Engineer: Which surface of the target does this nanobody cover? The target is an antitoxin Xre/MbcA/ParS-like toxin-binding domain-containing protein from Alphaproteobacteria.

Target sequence: MKEVEARMTAEARNAVLESGDWLTAAQIVQISGFSATNPSDQPTKWKEDGRIFAVPHRGVDYFPGYALDPATNYRPVDALAAVLAVFRGRKDDWGLAYWFASINSCLGSKRPQDLLMSEPARVVAAAEDEVAGVLHG

Starting nanobody: QLQLQESGPGLVKPSETLSLTCTVSGGSVGNIPYSWGWIRQPPGKGLEWIGHIYQGGRTEYEPSLENRVTISVDTSKNQFSLKLSSVTAADTAVYYCARQVVDTDNIHRGQGTLVTVSS

Structure prediction before any mutation:
């Protein structure tokens, strides 16, 4: 039982990581050219500040590429912080990744990760609806 | 199914500009976490990194070549290019275009094209 559950968890996590662009903090810094010494431009600081999340995989944090805005040189889109605040205490990092990767009926059967940049208010509202549903249920 | 195909003149005169294009199929030059770059192998020598470009346009070049190299991207044609100015016989090499997963040793190269610098 424990070995089967661990294998199924690993397969689900690999599927999420393979389904999109997930980046290490070093990759983000290297792509964007941020100074290694400027704390406000470090993805680990963004995570600490609730601006983005990361999933741990084999001892390394991976950040979601769908949340990094090219217009701000690959800094987190503002709406992500709002979504994270809605889910605070409700979903861990992998739970967030699964929610973003899953078809959502409040979004017309689209994935939140596909709409985060283009329709951020809708994604926040979908997160609020999920939390409201859990409270009633 | 990623394919990288180098194209450009095989013969360049000294002091002129070497110009190569890499056409990408089975992938997009606009994607992260990739960088797009050029590597060369002079006759009888090892591979030498020339430089690469990130999706946002930021470049990194081999310091000894920095003043002579320009790498650029044309997203509408799904291509990236190399210009190396003021060439000499020392620039004769097989030139490869390449895609790298940033901060890894995961590199896909094209087949390479010989460029000869000769009078």
């Amino acid at each position: 039982m424990k070995e089967v559950e661990a294998r199924m968890t690993a397969e689900a996590r690999n599927a999420v990581l393979e389904s999109g662009d997930w980046l290490t903090a070093a990759q983000i810094v290297q792509i964007s050219g941020f100074s290694a010494t400027n704390p406000s431009d470090q993805p680990t600081k963004w995570k600490e500040d609730g601006r983005i999340f990361a999933v741990p995989h084999r001892g390394v944090d991976y950040f979601p590429g769908y949340a990094l805005d090219p217009a701000t040189n690959y800094r987190p889109v503002d709406a992500l912080a709002a979504v994270l605040a809605v889910f605070r205490g409700r979903k861990d990092d992998w739970g967030l990744a699964y929610w973003f990767a899953s078809i959502n009926s409040c979004l017309g059967s689209k994935r939140p990760q596909d709409l985060l940049m283009s329709e951020p208010a809708r994604v926040v509202a979908a997160a609020e609806d999920e939390v409201a549903g859990v409270l009633h249920g | 199914q990623l394919q990288l195909q180098e194209s450009g003149p095989g013969l360049v005169k000294p002091s002129e500009t070497l110009s190569l294009t890499c056409t990408v199929s089975g992938g997009s030059v606009g994607n992260i976490p990739y960088s797009w770059g050029w590597i060369r192998q002079p006759p009888g020598k090892g591979l030498e990194w020339i430089g690469h470009i990130y999706q946002g346009g930021r470049t990194e070049y081999e310091p000894s070549l920095e003043n002579r190299v320009t790498i650029s991207v044309d997203t509408s044609k799904n291509q990236f290019s190399l210009k190396l100015s003021s060439v000499t016989a020392a620039d004769t090499a097989v030139y490869y275009c390449a895609r790298q997963v940033v901060d890894t040793d995961n590199i896909h190269r094209g087949q390479g094209t010989l460029v000869t610098v000769s009078s």

Analyst: It covers a helix carrying the target's Gln27, Gln30 and Ile31, along with loop residues Asp21, Leu23, Gly33 and Tyr74. The binder's CDR1 lies against Asp21, Leu23 and Tyr74, while CDR2 and CDR3 meet the helix. Numbering is sequential along each chain, not an antibody scheme. All structures and binding outcomes here are computed predictions, with no assay behind them.

Engineer: Is Asn31→Ser in the binder a gain-of-affinity mutation?

Analyst: Yes, predicted affinity improves, and this variant becomes the current lead. Position 31 is in CDR1, and neither asparagine nor serine keeps a consistent contact with the target at this step, so the contacts don't explain the gain.

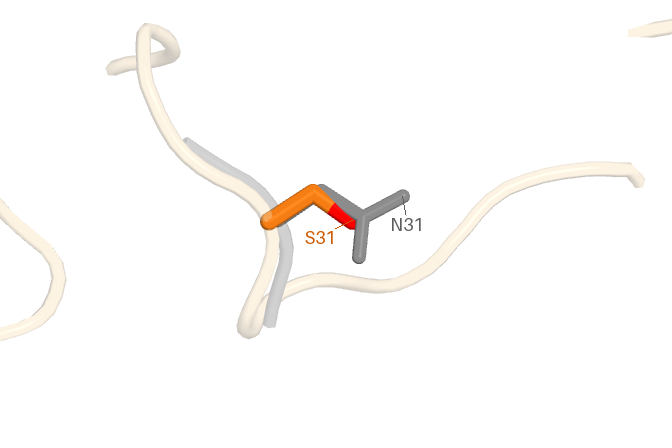
Asn31→Ser, with the old side chain gray and the new one orange; target residues, blue in close-ups, are too distant to appear here. These views use one predicted model apiece and draw its polar contacts as dashes; the text follows the consensus of the predictions, so the two can differ.

Engineer: How would binding shift if the current lead took on Tyr54→Asn?

Analyst: It is predicted to weaken sharply. Tyr54, in CDR2, rests against Gln30 and Ile31 on the target helix. With asparagine, the binder has no reliable placement. A short polar amide probably cannot replace the broad surface of the aromatic ring.

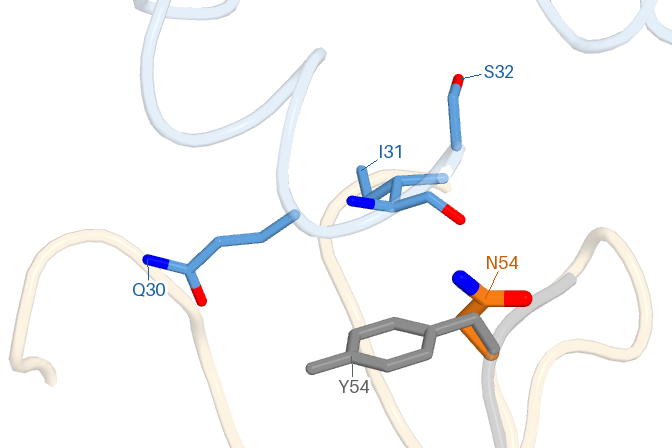
Tyr54→Asn laid onto the earlier design's pose, beside target Gln30, Ile31 and Ser32.

Engineer: What's the verdict on Gln55→Leu?

Analyst: Unfavourable, with weaker predicted binding. Gln55, also in CDR2, only grazes the target's Ile31 and Tyr74, and the leucine variant's position on the target is uncertain. Those neighbours offer hydrophobic surface, but a branched side chain may fit poorly beside them.

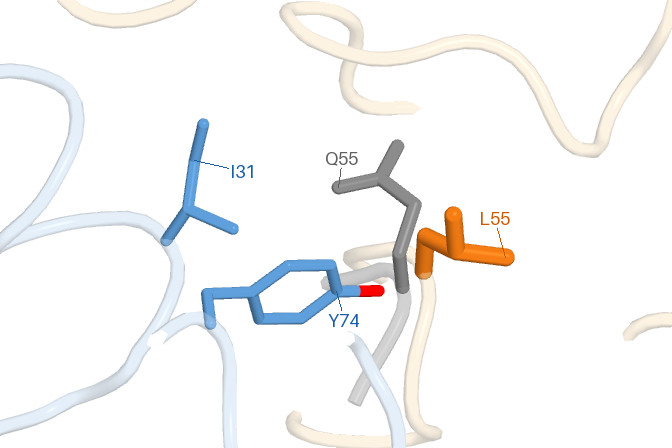
Gln55→Leu with target Ile31 and Tyr74.

Engineer: Gain, loss or no change from Arg58→Tyr?

Analyst: A large predicted loss. Arg58 in CDR2 hydrogen-bonds to the backbone of the target's Gln30 and lies against Gly33, where the helix gives way to a loop. Tyrosine leaves no dependable bound arrangement. Backbone carbonyls near a helix end make good partners for arginine, and a rigid phenol probably cannot reach them in the same way.

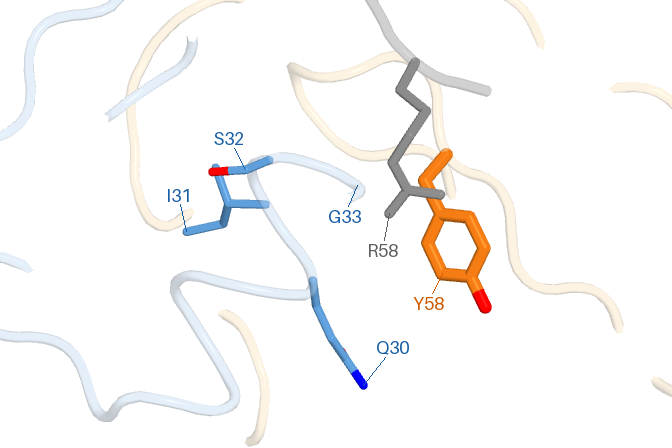
Arg58→Tyr with target Gln30, Ile31, Ser32 and Gly33.

Engineer: Does Arg58→Lys weaken or strengthen the association?

Analyst: It weakens it greatly in the prediction. Lysine keeps the positive charge, yet the binder no longer settles convincingly on the target. That suggests charge alone is insufficient beside the target's Gln30 and Gly33. Arginine's flat guanidinium group reaches farther and spreads its hydrogen-bond donors more widely than lysine's amine.

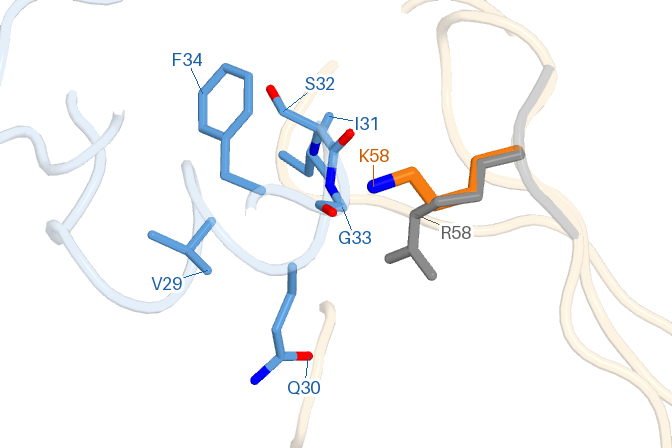
Arg58→Lys laid onto the earlier design's pose, along target Val29 through Phe34.

Engineer: Is the Arg58→Leu variant going to bind the target worse?

Analyst: Yes, it is expected to bind far worse, and no clear binding geometry emerges. Leucine offers hydrocarbon surface, as arginine's stem does, but its side chain cannot donate a hydrogen bond to the target's Gln30 backbone. Packing alone seems inadequate here.

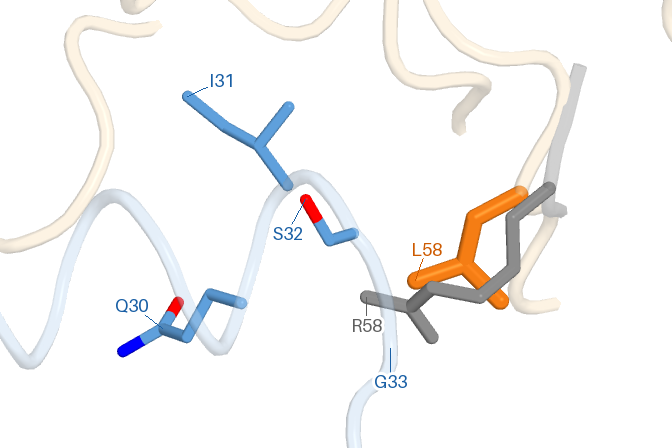
Arg58→Leu laid onto the earlier design's pose, near target Gln30 through Gly33.

Engineer: Does Val101→Ser raise affinity?

Analyst: No, it greatly reduces predicted affinity. Val101 in CDR3 only brushes the target's Gln27, yet the serine variant cannot be placed with confidence. So light a contact doesn't explain the loss. Valine may help shape the loop that presents the binder's Val102 to the helix.

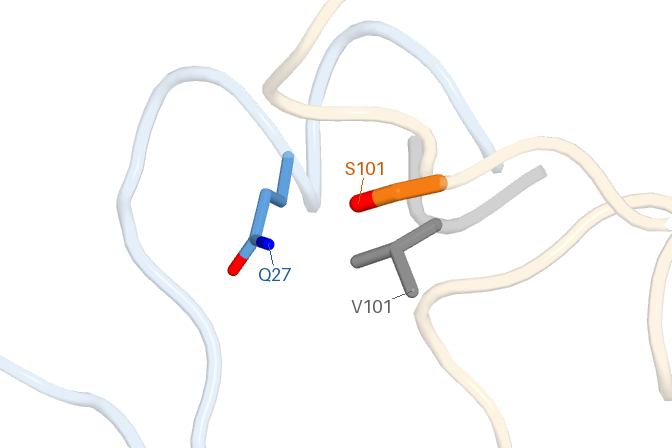
Val101→Ser with target Gln27.

Engineer: How would binding shift with Tyr54→Trp?

Analyst: The prediction is a steep weakening. Tyrosine's fit against the target's Gln30 and Ile31 gives way to a poorly defined complex. Tryptophan is aromatic too, so I infer that the size and shape of the ring matter, and perhaps its hydroxyl.

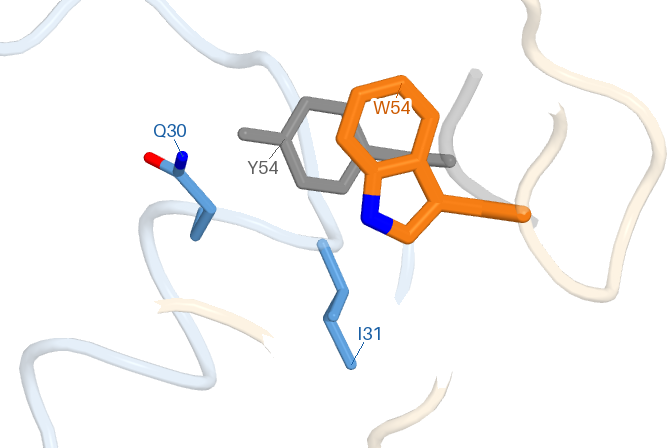
Tyr54→Trp with target Gln30 and Ile31.

Engineer: What's the verdict on Asp103→Tyr?

Analyst: Strongly unfavourable, with much weaker computed binding. Asp103 in CDR3 makes only glancing contact with the target's Ala26, Gln27 and Gln30, and the tyrosine variant finds no convincing position. The ring may crowd the helix, or the loop may depend on aspartate. The contacts don't settle which.

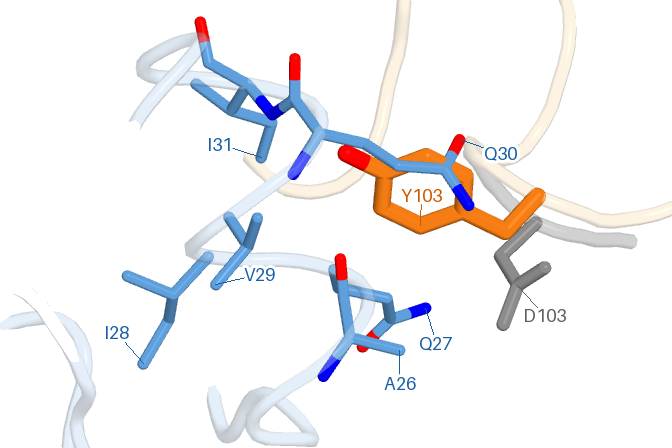
Asp103→Tyr laid onto the earlier design's pose, along target Ala26 through Ile31.

Engineer: Gain, loss or no change from Gln55→Ala?

Analyst: A predicted gain, making Asn31→Ser/Gln55→Ala the current lead. Glutamine skims the target's Ile31 and Tyr74, while alanine skims only Tyr74. Next door, however, the binder's Gly56 gains a backbone hydrogen bond to Tyr74. A smaller side chain probably lets CDR2 settle into place, which would also fit the loss with the bulkier leucine.

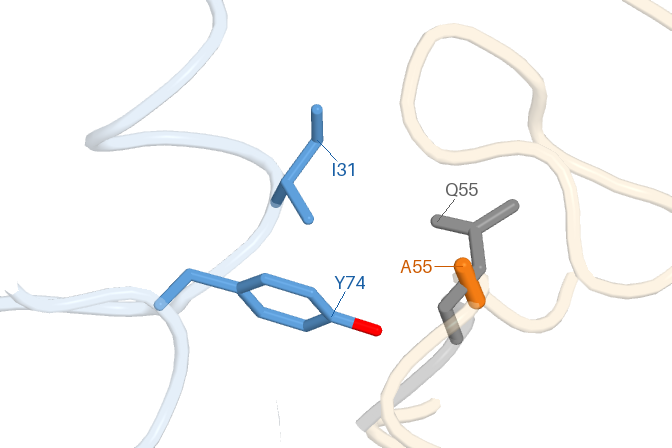
Gln55→Ala with target Ile31 and Tyr74.

Engineer: Does Tyr54→Arg weaken or strengthen that lead's association with the target?

Analyst: It weakens the modelled association severely. In this lead, Tyr54 hydrogen-bonds to the target's Gln30 as well as pressing against Gln30 and Ile31. With arginine, the bound orientation is unresolved. Arginine can donate hydrogen bonds, but a flexible, charged chain is probably a poor cover for hydrophobic Ile31.

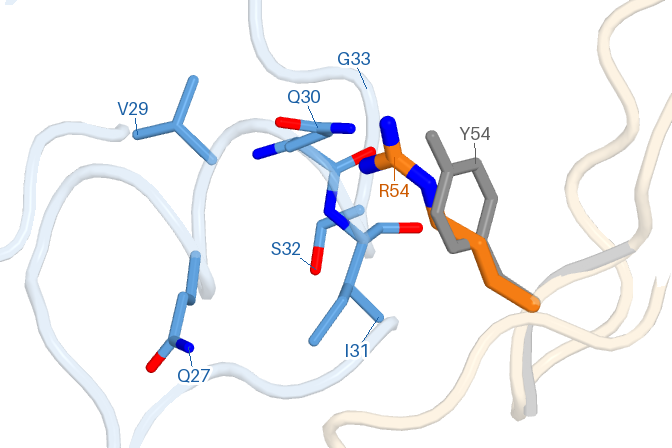
Tyr54→Arg laid onto the earlier design's pose, near target Gln27 and Val29 through Gly33.

Engineer: Is Arg58→Val going to bind worse?

Analyst: Yes, far worse by prediction. Arg58 now hydrogen-bonds to the backbones of the target's Gln30 and Ile31 and rests on Ser32 and Gly33. The valine variant has no trustworthy placement. Short and nonpolar, valine presumably lacks both the reach and the donors that this helix end favours.

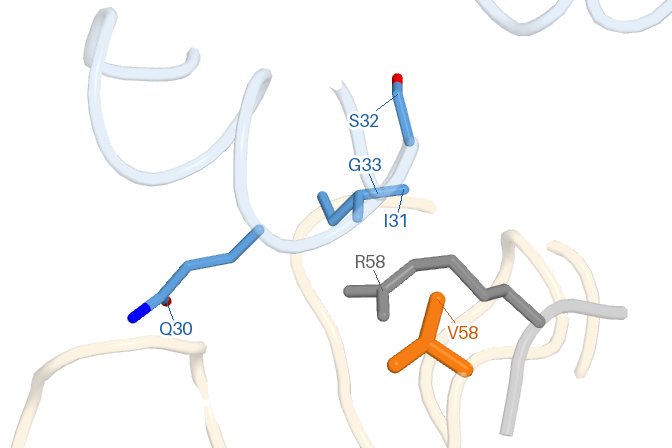
Arg58→Val with target Gln30, Ile31, Ser32 and Gly33.

Engineer: Is Val102→Gln a gain-of-affinity mutation?

Analyst: No, computed affinity falls a long way. Val102 in CDR3 hydrogen-bonds through its backbone to the target's Gln27 and nestles against Gln27, Gln30 and Ile31. Glutamine leaves the binding mode in doubt. It has the same backbone atoms, so the likely trouble is a longer, polar side chain where a compact hydrophobic one fits.

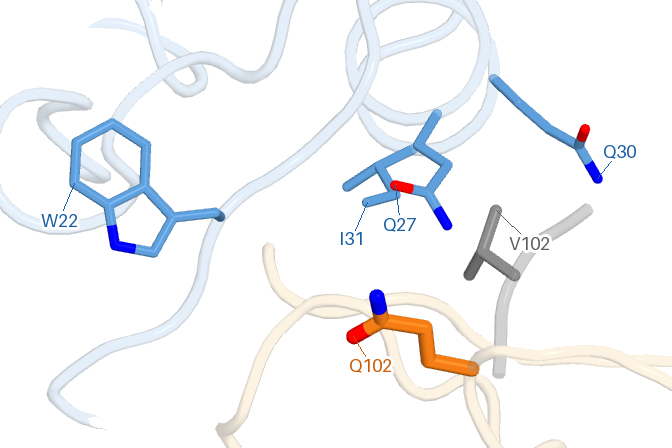
Val102→Gln laid onto the earlier design's pose, with target Trp22, Gln27, Gln30 and Ile31.

Engineer: How would binding shift if the binder took on Tyr54→His?

Analyst: It is expected to weaken a great deal. Histidine keeps only a faint contact with the target's Gln30, losing tyrosine's hydrogen bond and its packing against Gln30 and Ile31. The smaller, more polar ring apparently falls short. Taken with asparagine, tryptophan and arginine, this points to a close match between tyrosine and this patch.

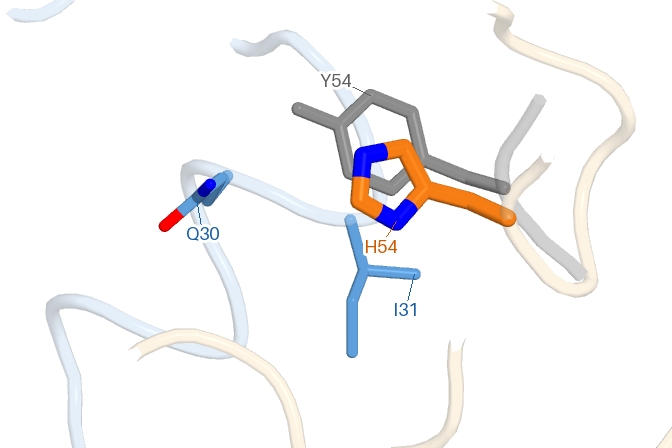
Tyr54→His with target Gln30 and Ile31.

Engineer: What's the verdict on Gly56→Trp?

Analyst: Unfavourable, with far weaker predicted binding. Gly56 supplies CDR2's backbone hydrogen bond to the target's Tyr74, and with tryptophan no well-defined complex emerges. Glycine permits close approach and backbone angles that other residues resist, and a large ring could interfere with either.

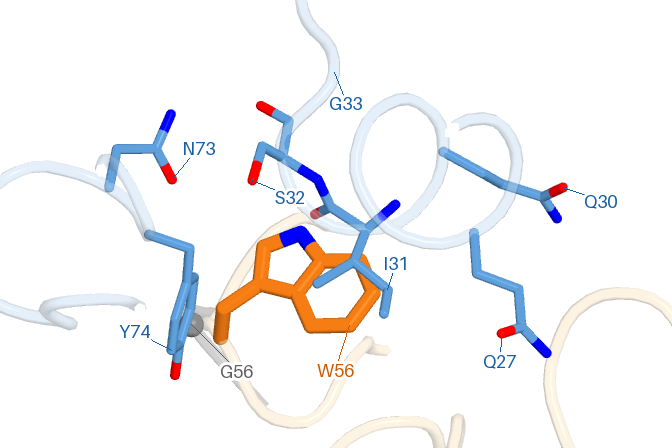
Gly56→Trp laid onto the earlier design's pose, with target residues including Ile31, Ser32, Asn73 and Tyr74.

Engineer: Gain, loss or no change from Gly30→Lys?

Analyst: A large predicted gain, so the current lead becomes Gly30→Lys/Asn31→Ser/Gln55→Ala. Neither glycine nor lysine at this CDR1 position holds a lasting contact with the target, but the binder's Ile32 gains a backbone hydrogen bond to the target's Asp21. Replacing flexible glycine may favour a loop shape that makes this bond. Longer-range attraction to acidic target residues could also contribute, and this step doesn't separate the two.

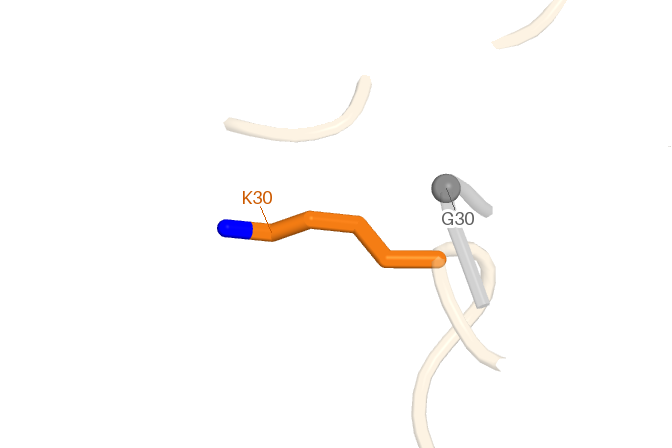
Gly30→Lys, with no target residue near enough to be drawn.

Engineer: Does Gly56→Phe weaken or strengthen the association?

Analyst: It weakens it greatly, as modelled. Phenylalanine does lie against the target's Ile31, Ser32 and Tyr74, but glycine's backbone hydrogen bond to Tyr74 is gone. As with tryptophan, bulk probably disturbs the loop's close fit, and the added packing does not compensate.

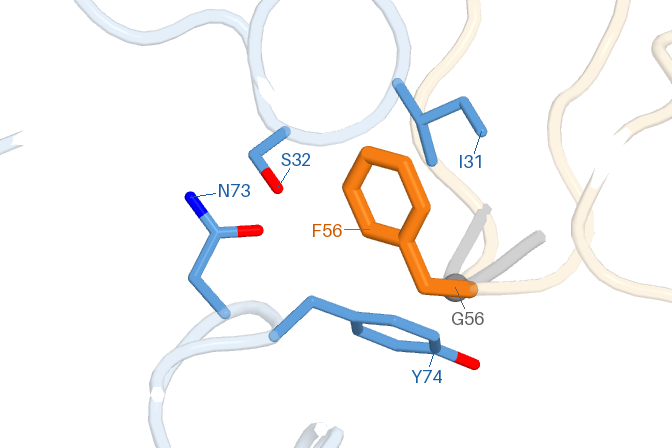
Gly56→Phe with target Ile31, Ser32, Asn73 and Tyr74.

Engineer: Is the Pro33→Asn variant going to bind worse?

Analyst: Yes, predicted binding is far worse. Pro33 in CDR1 sits against the target's Asp21 and Leu23, which asparagine scarcely reaches. The binder's Ser31 also loses a hydrogen bond it makes to Asp21 in the current lead, and the binder's Ile32 trades contact with target Gly65 for target Ile31. Proline's ring probably both supplies packing and holds its neighbours in position.

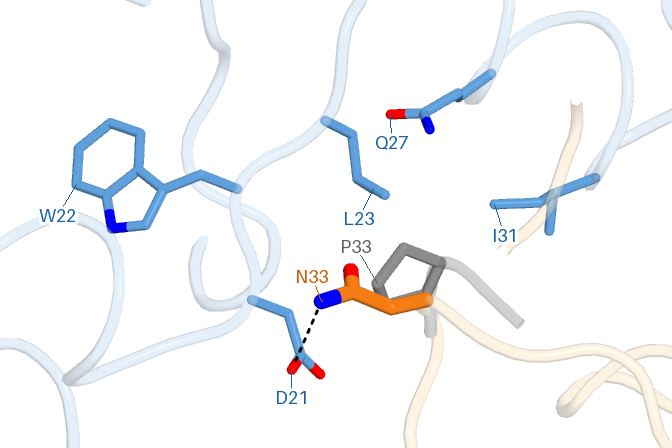
Pro33→Asn with target Asp21, Trp22, Leu23, Gln27 and Ile31.

Engineer: Which design ranks best overall?

Analyst: The one carrying Gly30→Lys/Asn31→Ser/Gln55→Ala. It is predicted to bind far better than the start, and its interface is modelled with confidence.

Its sequence: QLQLQESGPGLVKPSETLSLTCTVSGGSVKSIPYSWGWIRQPPGKGLEWIGHIYAGGRTEYEPSLENRVTISVDTSKNQFSLKLSSVTAADTAVYYCARQVVDTDNIHRGQGTLVTVSS

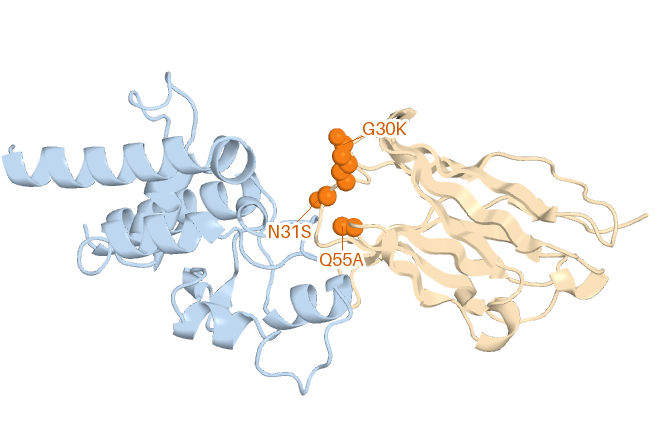
The whole final complex, with the target pale blue, the binder pale orange and the side chains of Gly30→Lys/Asn31→Ser/Gln55→Ala as orange spheres.

Engineer: So what does this target want from a binder?

Analyst: Along the target helix, the predictions favour the binder's Tyr54 for packing on Gln30 and Ile31 and bonding to Gln30, Arg58 for bonding to the backbone at the helix end, and compact, hydrophobic Val102 against Gln27, Gln30 and Ile31.

At the target's loops, they favour the binder's Ile32 and Pro33 against Asp21 and Leu23, with Ser31 and the Ile32 backbone hydrogen-bonding to Asp21. Lysine is preferred over glycine at binder position 30, apparently for an indirect reason. Beside the target's Tyr74, they favour small binder residues, Ala55 and Gly56, with the glycine backbone making the hydrogen bond.

They argue against bulk at binder positions 55 and 56, serine at 101, glutamine at 102, tyrosine at 103 and asparagine at 33. Even related side chains, such as lysine for Arg58 or tryptophan for Tyr54, fare badly. Overall, the predictions favour keeping the main contact residues and adjusting their neighbours so that the loop backbones can hydrogen-bond to the target.